# Nanobody mutants against the phage-like protein YoqJ

Target, phage-like protein YoqJ from Oscillospiraceae: MGGVYVSGVCFTGHRSIKEPLSNLYRRLDRAIEKAVTDYKAMDFYVGGAVGFDMIAALRVLRLKKKYGSVHLHLVLPCPIPEMVIKWSDEDKAVFDDILNRADSITVISDRYYDGCMKDRNQRLVDLADTLCICYWNENDNRSGTGQTVRMAERKGIKICNLYKTPTIYK

Starting nanobody, numbered sequentially along the chain: EVQLVESGGGVVQPGGSLRLSCVASRISDSIQLIAWYRQTPGNQRDWLATIDGKGRTYYADSVKGRFTVSRDNAKNTVYLQMNSLRPEDTALYYCRDYVYDYWGQGTLVTVSS

Predicted starting complex, target first:
């Protein structure tokens, strides 16, 4: 017998990462670990897009080895063949590894349609009750990442934005 | 702390074979996701092949059927077996660990030309 208990973190971020990945890895690992230790987060929800989503999934999977309570959940907008049709073979290989190691996979629609990505993003936010970890350039107001962060803000969950504005020198 | 060291490069005749090694040092975990790339001067690195922790393999079309990636977990080593080598395979070959995002200095393969 045990209690039923949900503690969820979602991720959202840009498809393009414009900094050395090792720098982002350090901040992302810290954020995930703090979510586990400070918020007792157990369930981590990722959308499966190329870019930040893949990075976040890989970092959650790495931290599962240290924290047995950590679970990776993929929330996909449509069936995988339709989702990956334009992806590079390299990206498909990385995604295949993630699929094999995730704790659950939810596909929110049985077909692609306009708006399925937005509906998937809303589902990520609906599942999160603790924290949204994001990689969002706030100067890019037209991004789907910004839309998702605003959904999370309206829900009142905490936002941890890992994006760093480049330093400007004279 | 973690390093990947490529070795096994050299000079070979067209049609020949080489086996490259990518040895991971100072990893507390076993190797998870390793890829091979190659680069010619003035060009971007080209992805060639990936092997995951369960031994599943993926190949670029340009090398499919000629190159084979494999792993030996006891030695923390990933191999790239290159057969039927061509002059256009001449390049500096790198391995990459997606978890640590580390690139070594590479190992040079020259196919006689």
């Amino acid at each position: 017998m045990g209690g039923v208990y949900v503690s969820g973190v979602c991720f959202t971020g840009h498809r393009s990462i414009k900094e050395p990945l090792s720098n982002l890895y350090r901040r992302l690992d810290r954020a995930i670990e703090k979510a586990v230790t400070d918020y007792k987060a157990m369930d981590f929800y990722v959308g499966g897009a190329v870019g930040f989503d893949m990075i976040a999934a890989l970092r959650v999977l790495r931290l599962k080895k240290k924290y047995g309570s950590v679970h990776l959940h993929l929330v996909l907008p449509c069936p995988i063949p339709e989702m990956v049709i334009k992806w590079s073979d390299e990206d498909k290989a990385v995604f295949d590894d993630i699929l094999n190691r995730a704790d659950s996979i939810t596909v929110i629609s049985d077909r692609y349609y306009d708006g399925c990505m937005k509906d998937r993003n809303q589902r990520l936010v609906d599942l999160a009750d603790t924290l949204c970890i994001c990689y969002w350039n706030e100067n890019d107001n037209r991004s789907g990442t910004g839309q998702t962060v605003r959904m999370a803000e309206r829900k009142g969950i905490k936002i941890c934005n890992l994006y760093k504005t480049p330093t400007i020198y004279k | 702390e973690v390093q990947l060291v490529e070795s096994g490069g050299g000079v070979v005749q067209p049609g020949g074979s080489l086996r490259l090694s990518c040895v991971a040092s100072r990893i507390s975990d076993s190797i998870q996701l390793i890829a091979w790339y190659r680069q010619t001067p003035g060009n971007q690195r080209d992805w060639l092949a990936t092997i995951d922790g369960k031994g599943r393999t993926y190949y670029a079309d340009s090398v499919k059927g000629r190159f084979t990636v494999s792993r030996d977990n006891a030695k923390n080593t990933v191999y790239l077996q290159m057969n039927s080598l061509r002059p256009e395979d001449t390049a500096l070959y790198y391995c990459r660990d997606y978890v640590y995002d580390y690139w070594g200095q590479g190992t040079l393969v020259t196919v006689s030309s």

All structures and outcomes here are computed, and none has been confirmed by experiment.

## Mutant 1

With isoleucine in place of binder Lys54 and methionine in place of Tyr98, the computed outcome is strongly negative for binding. In the starting design, Lys54 in CDR2 only grazes target Asn100, while Tyr98 in CDR3 packs against target Glu90 and Val94 and hydrogen-bonds to Glu90 and, through backbone, Tyr25. The mutant has no reliable pose, and neither substitution can be blamed individually.

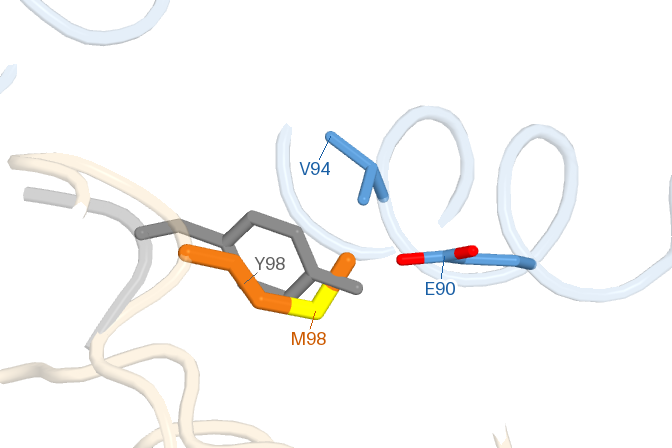
Methionine in place of Tyr98, overlaid on the earlier pose near Glu90 and Val94, with the old side chain gray, the new one orange and target residues blue. Each close-up shows one of several predicted models, with close polar atoms joined by dashes; a bond that most other predictions lack is treated as absent in the text.

## Mutant 2

The binder bearing glycine in place of Tyr98 and lysine in place of Tyr100 is predicted to engage the target far less tightly than the parent sequence does. No dependable pose emerges. Glycine removes the side chain resting on target Glu90 and Val94, and lysine adds positive charge where Tyr100 brushes target Arg62. Either could contribute.

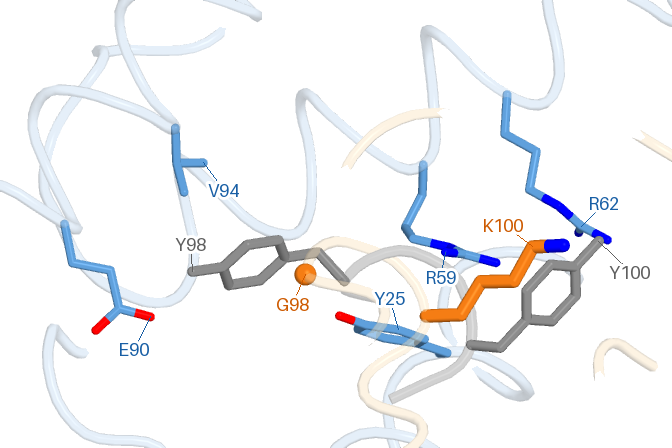
Glycine in place of Tyr98 and lysine in place of Tyr100, overlaid on the earlier pose near target Tyr25, Arg62, Glu90 and Val94.

## Mutant 3

Incorporating serine in place of Asp52 is expected to boost affinity greatly. This CDR2 aspartate presses against target Asp97, bringing negative charges together. The small, neutral serine makes only slight contact, so relief of repulsion is the likely benefit. This mutant becomes the parent sequence.

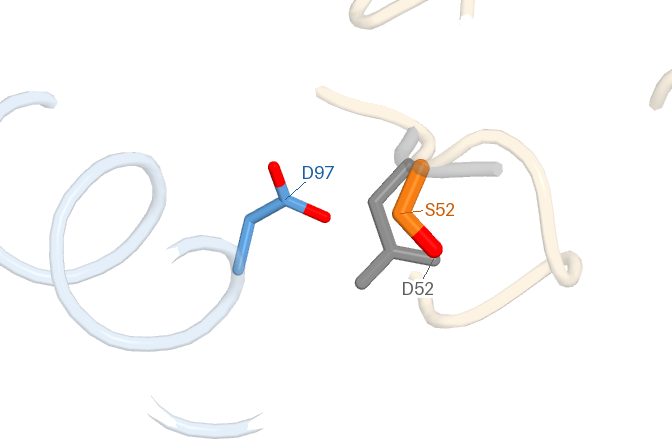
Serine in place of Asp52, beside target Asp97.

## Mutant 4

Model output for arginine in place of Leu33 and lysine in place of Tyr58 is severely impaired binding. Leu33 in CDR1 packs on target Val94 and Asp97, and Tyr58 in CDR2 lies on target Ala93 and Asp96, hydrogen-bonding to the latter. The mutant cannot be placed with confidence. Long, charged side chains may replace this packing poorly, despite the acids nearby.

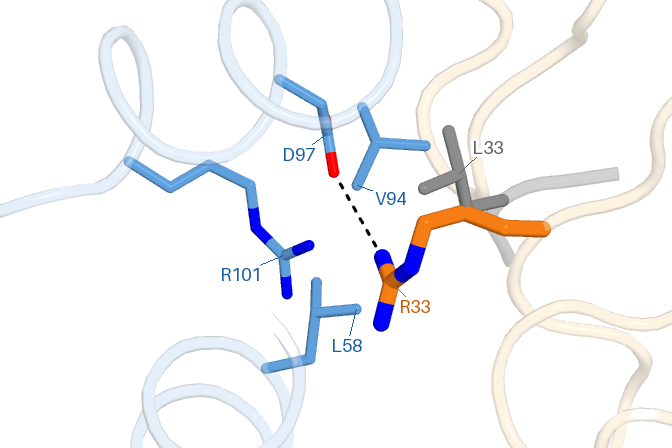
Arginine in place of Leu33, with target Leu58, Val94, Asp97 and Arg101.

## Mutant 5

Phenylalanine in place of Tyr58 and aspartate in place of Tyr100 render the modelled binder about as sticky as before. Phe58 keeps the packing on target Ala93 and Asp96 but loses the hydrogen bond. Asp100 turns a glancing contact with target Arg62 into a salt bridge. These effects may cancel, or both may be small. The parent sequence stays.

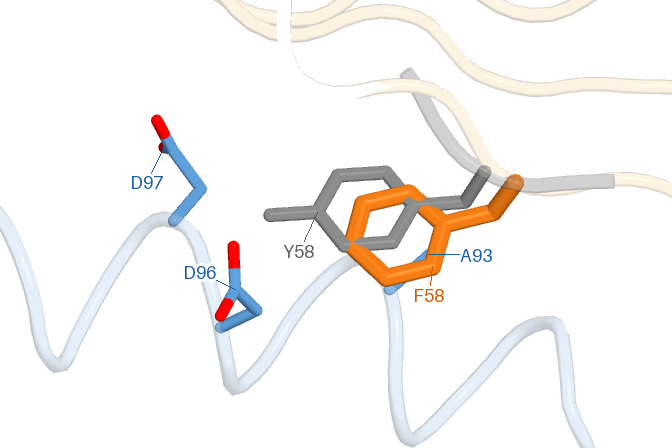
Phenylalanine in place of Tyr58, with target Ala93, Asp96 and Asp97.

## Mutant 6

For leucine in place of Tyr58, the computed outcome is strongly negative for binding. This substitution alone leaves no trustworthy pose. Since phenylalanine preserves the packing on target Ala93 and Asp96, the site appears to need a flat ring, which branched leucine cannot imitate.

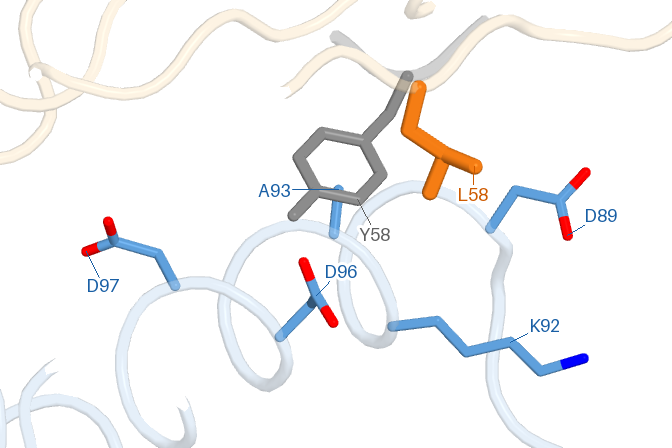
Leucine in place of Tyr58, with target Asp89, Lys92, Ala93, Asp96 and Asp97.

## Mutant 7

The binder bearing histidine in place of Asp29 and tryptophan in place of Tyr58 is predicted to engage the target far less tightly than the parent sequence does. In CDR1, Asp29 skims target Arg62, whereas His29 has no consistent contact. Trp58 still packs on target Ala93 and Asp96, without the hydrogen bond, and binder Tyr100 now rests on Arg62. These modest shifts do not explain so large a drop.

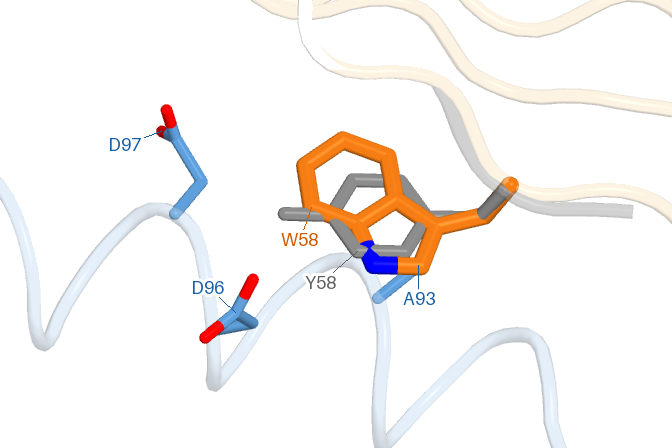
Tryptophan in place of Tyr58, with target Ala93, Asp96 and Asp97.

## Mutant 8

Incorporating phenylalanine in place of Tyr58 and tryptophan in place of Tyr100 is expected to reduce affinity. Phe58 again packs without the hydrogen bond, and Trp100 lies against target Arg62. Mutant 5 differs only in having aspartate at 100 and holds level, suggesting that this arginine is better met by an opposite charge than by a bulky ring.

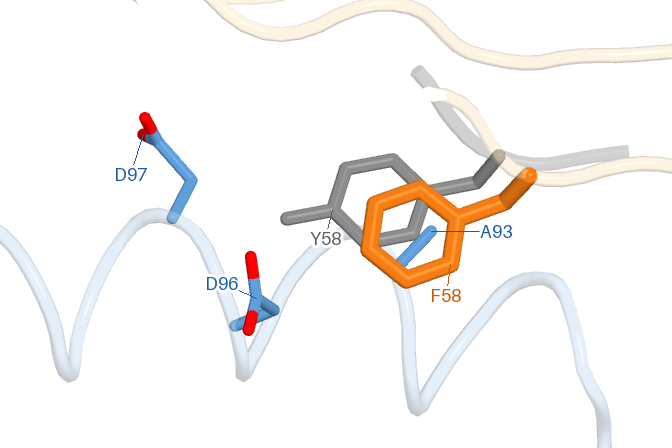
Phenylalanine in place of Tyr58, near target Ala93, Asp96 and Asp97.

## Mutant 9

Model output for arginine in place of Leu33, alanine in place of Val99 and glycine in place of Asp101 is greatly impaired binding. In the parent's CDR3, Val99 makes a backbone hydrogen bond to target Arg59, and Asp101 packs on target Leu21 and Tyr25. The mutant's placement is uncertain. Arg33, shared with mutant 4, is a suspect, but the trimmed loop could also matter.

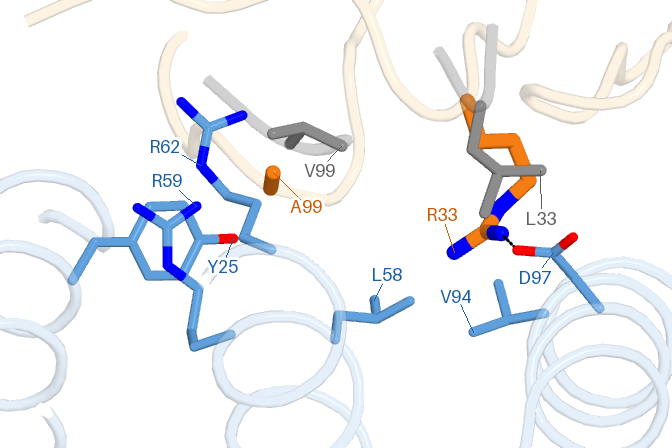
Arginine in place of Leu33 and alanine in place of Val99, with target Tyr25, Arg59, Val94 and Asp97.

## Mutant 10

Histidine in place of Asp29, arginine in place of Leu33 and threonine in place of Tyr58 render the modelled binder far less sticky. No convincing pose forms. The side chains that cover target Ala93 and Val94 are both replaced, and losing the ring at 58 might suffice, as in mutant 6.

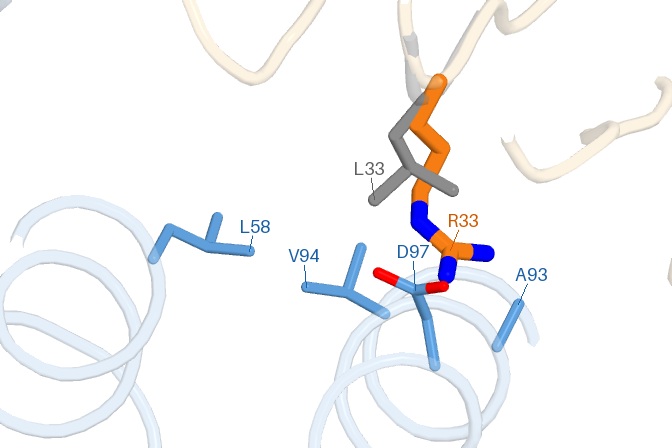
Arginine in place of Leu33, overlaid on the earlier pose near target Leu58, Ala93, Val94 and Asp97.

## Mutant 11

With glutamate in place of Gln32 and tyrosine in place of Val99, the computed outcome is positive for binding. Gln32 in CDR1 has no stable contact, but Glu32 forms salt bridges with target Lys65 and Arg101. Tyr99 keeps the backbone bond to target Arg59, packs on Leu58, Leu61 and Arg101, and hydrogen-bonds to Asp97 and Arg101.

Binder Arg96 loses its salt bridge to target Glu90, and binder Asp101 leaves target Leu21. The new charge pairing and aromatic packing apparently outweigh this, though their shares cannot be separated. This mutant becomes the parent sequence.

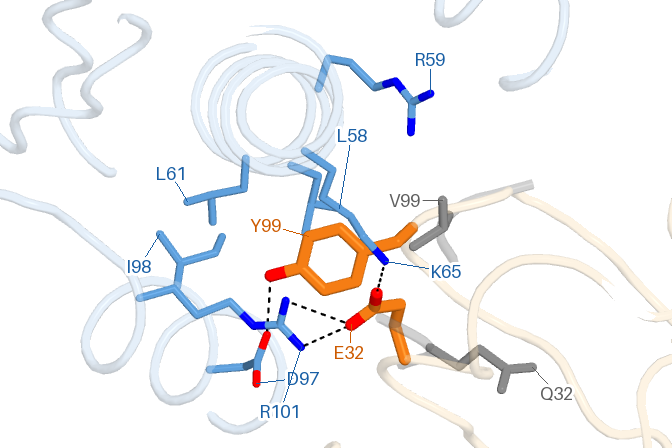
Glutamate in place of Gln32 and tyrosine in place of Val99, with target Leu58, Leu61, Lys65, Asp97 and Arg101.

## Mutant 12

The binder bearing glutamate in place of Lys54, phenylalanine in place of Tyr58 and aspartate in place of Tyr100 is predicted to engage the target more tightly than the parent sequence does. Asp100 exchanges packing on target Arg62 for a salt bridge, and Phe58 again gives up the hydrogen bond to target Asp96. Binder Glu32 gains a salt bridge to Arg62, Tyr99 a backbone bond to it, and Arg56 packing on target Asn100.

Lys54 makes no steady contact in the parent, while Glu54 sits near the like-charged target Asp97, which does not explain a gain. The substitutions at 58 and 100 are neutral together in mutant 5, so Glu54 or the changed background may make the difference. This mutant becomes the parent sequence.

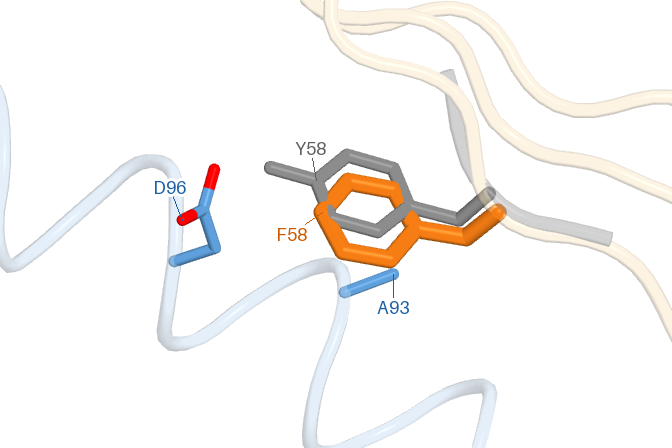
Phenylalanine in place of Tyr58, with target Ala93 and Asp96.

## Mutant 13

Incorporating methionine in place of Tyr98 is expected to leave affinity about the same. Tyrosine's packing and hydrogen bonds give way to light contacts with target Tyr25, Leu58, Glu90 and Val94. Binder Glu54 and Arg96 gain salt bridges to target Arg101 and Glu90, respectively, while Glu32 and Tyr99 loosen from Arg101, and Tyr99 trades its backbone bond to Arg62 for one to Tyr25.

This rearrangement may compensate. The drop in mutant 1 could therefore reflect Ile54 or the earlier background. The parent sequence stays.

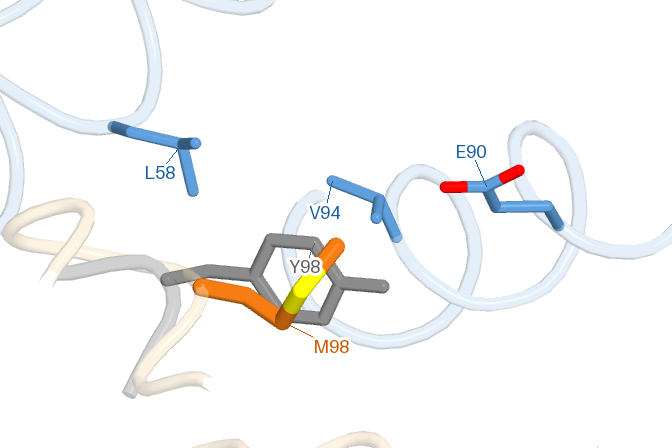
Methionine in place of Tyr98, with target Leu58, Glu90 and Val94.

## Mutant 14

Model output for leucine in place of Phe58 and alanine in place of Tyr99 is sharply impaired binding. Leu58 still packs on target Ala93 but no longer on Asp96. Ala99 retains only the backbone bond to target Arg59, losing tyrosine's contacts with Leu58, Leu61, Arg62, Asp97 and Arg101. Both missing rings plausibly contribute.

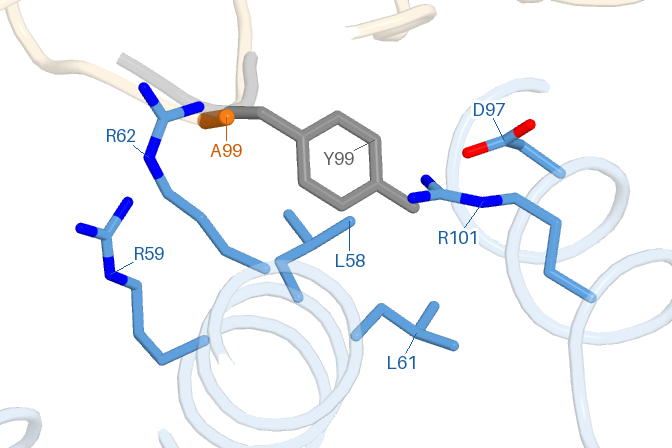
Alanine in place of Tyr99, with target Leu58, Leu61, Arg62, Asp97 and Arg101.

## Mutant 15

Isoleucine in place of Thr50 renders the modelled binder less sticky. Either residue at this CDR2 position packs on target Ala93. Binder Arg96 regains its salt bridge to target Glu90, and binder Asp101 leaves target Ser22. The contacts offer no clear cause, although the larger side chain may crowd the site.

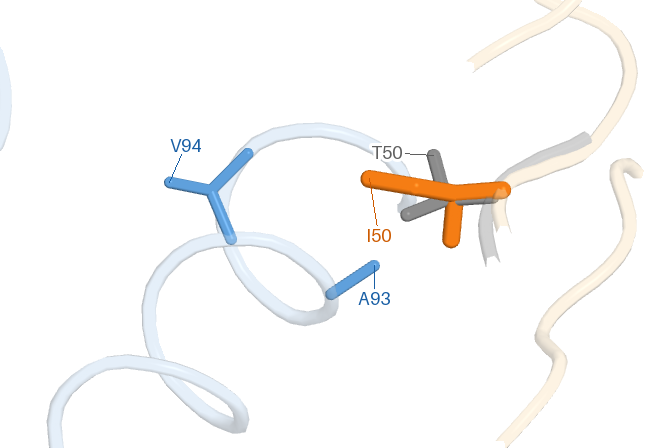
Isoleucine in place of Thr50, with target Ala93 and Val94.

## What the target favors

Mutant 12 is the best design overall, with a confidently modelled interface and far better predicted binding than the start. It carries Glu32, Ser52, Glu54, Phe58, Tyr99 and Asp100.

Final sequence: EVQLVESGGGVVQPGGSLRLSCVASRISDSIELIAWYRQTPGNQRDWLATISGEGRTFYADSVKGRFTVSRDNAKNTVYLQMNSLRPEDTALYYCRDYYDDYWGQGTLVTVSS

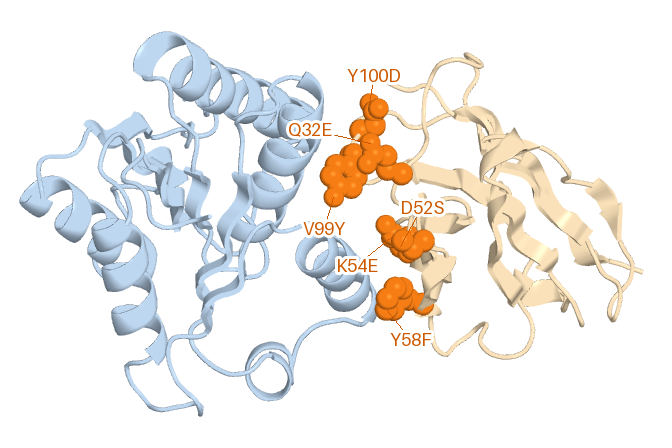
The final complex, with the target pale blue, the binder pale orange and side chains that differ from the start as orange spheres.

The predictions favor a binder that matches the charges on the target's helices and covers their nonpolar patches. Acidic binder residues at 32 and 100 meet the basic patch of target Arg62, Lys65 and Arg101, and tyrosine at 99 covers target Leu58 and Leu61 while bonding to Asp97.

Against the target's acidic helix, they favor small, neutral serine at binder position 52, tyrosine or phenylalanine at 58, threonine at 50 and the original leucine at 33. Framework Tyr37 and Trp47 pack on target Glu90 but are never varied. Tyr98 also meets Glu90, though methionine is tolerated in the final background.

The predictions disfavor aspartate at 52, leucine at 58, isoleucine at 50 and, relative to aspartate, tryptophan at 100. Arginine at 33, histidine at 29, glycine at 98 and alanine at 99 also look risky, but each appears only alongside other substitutions.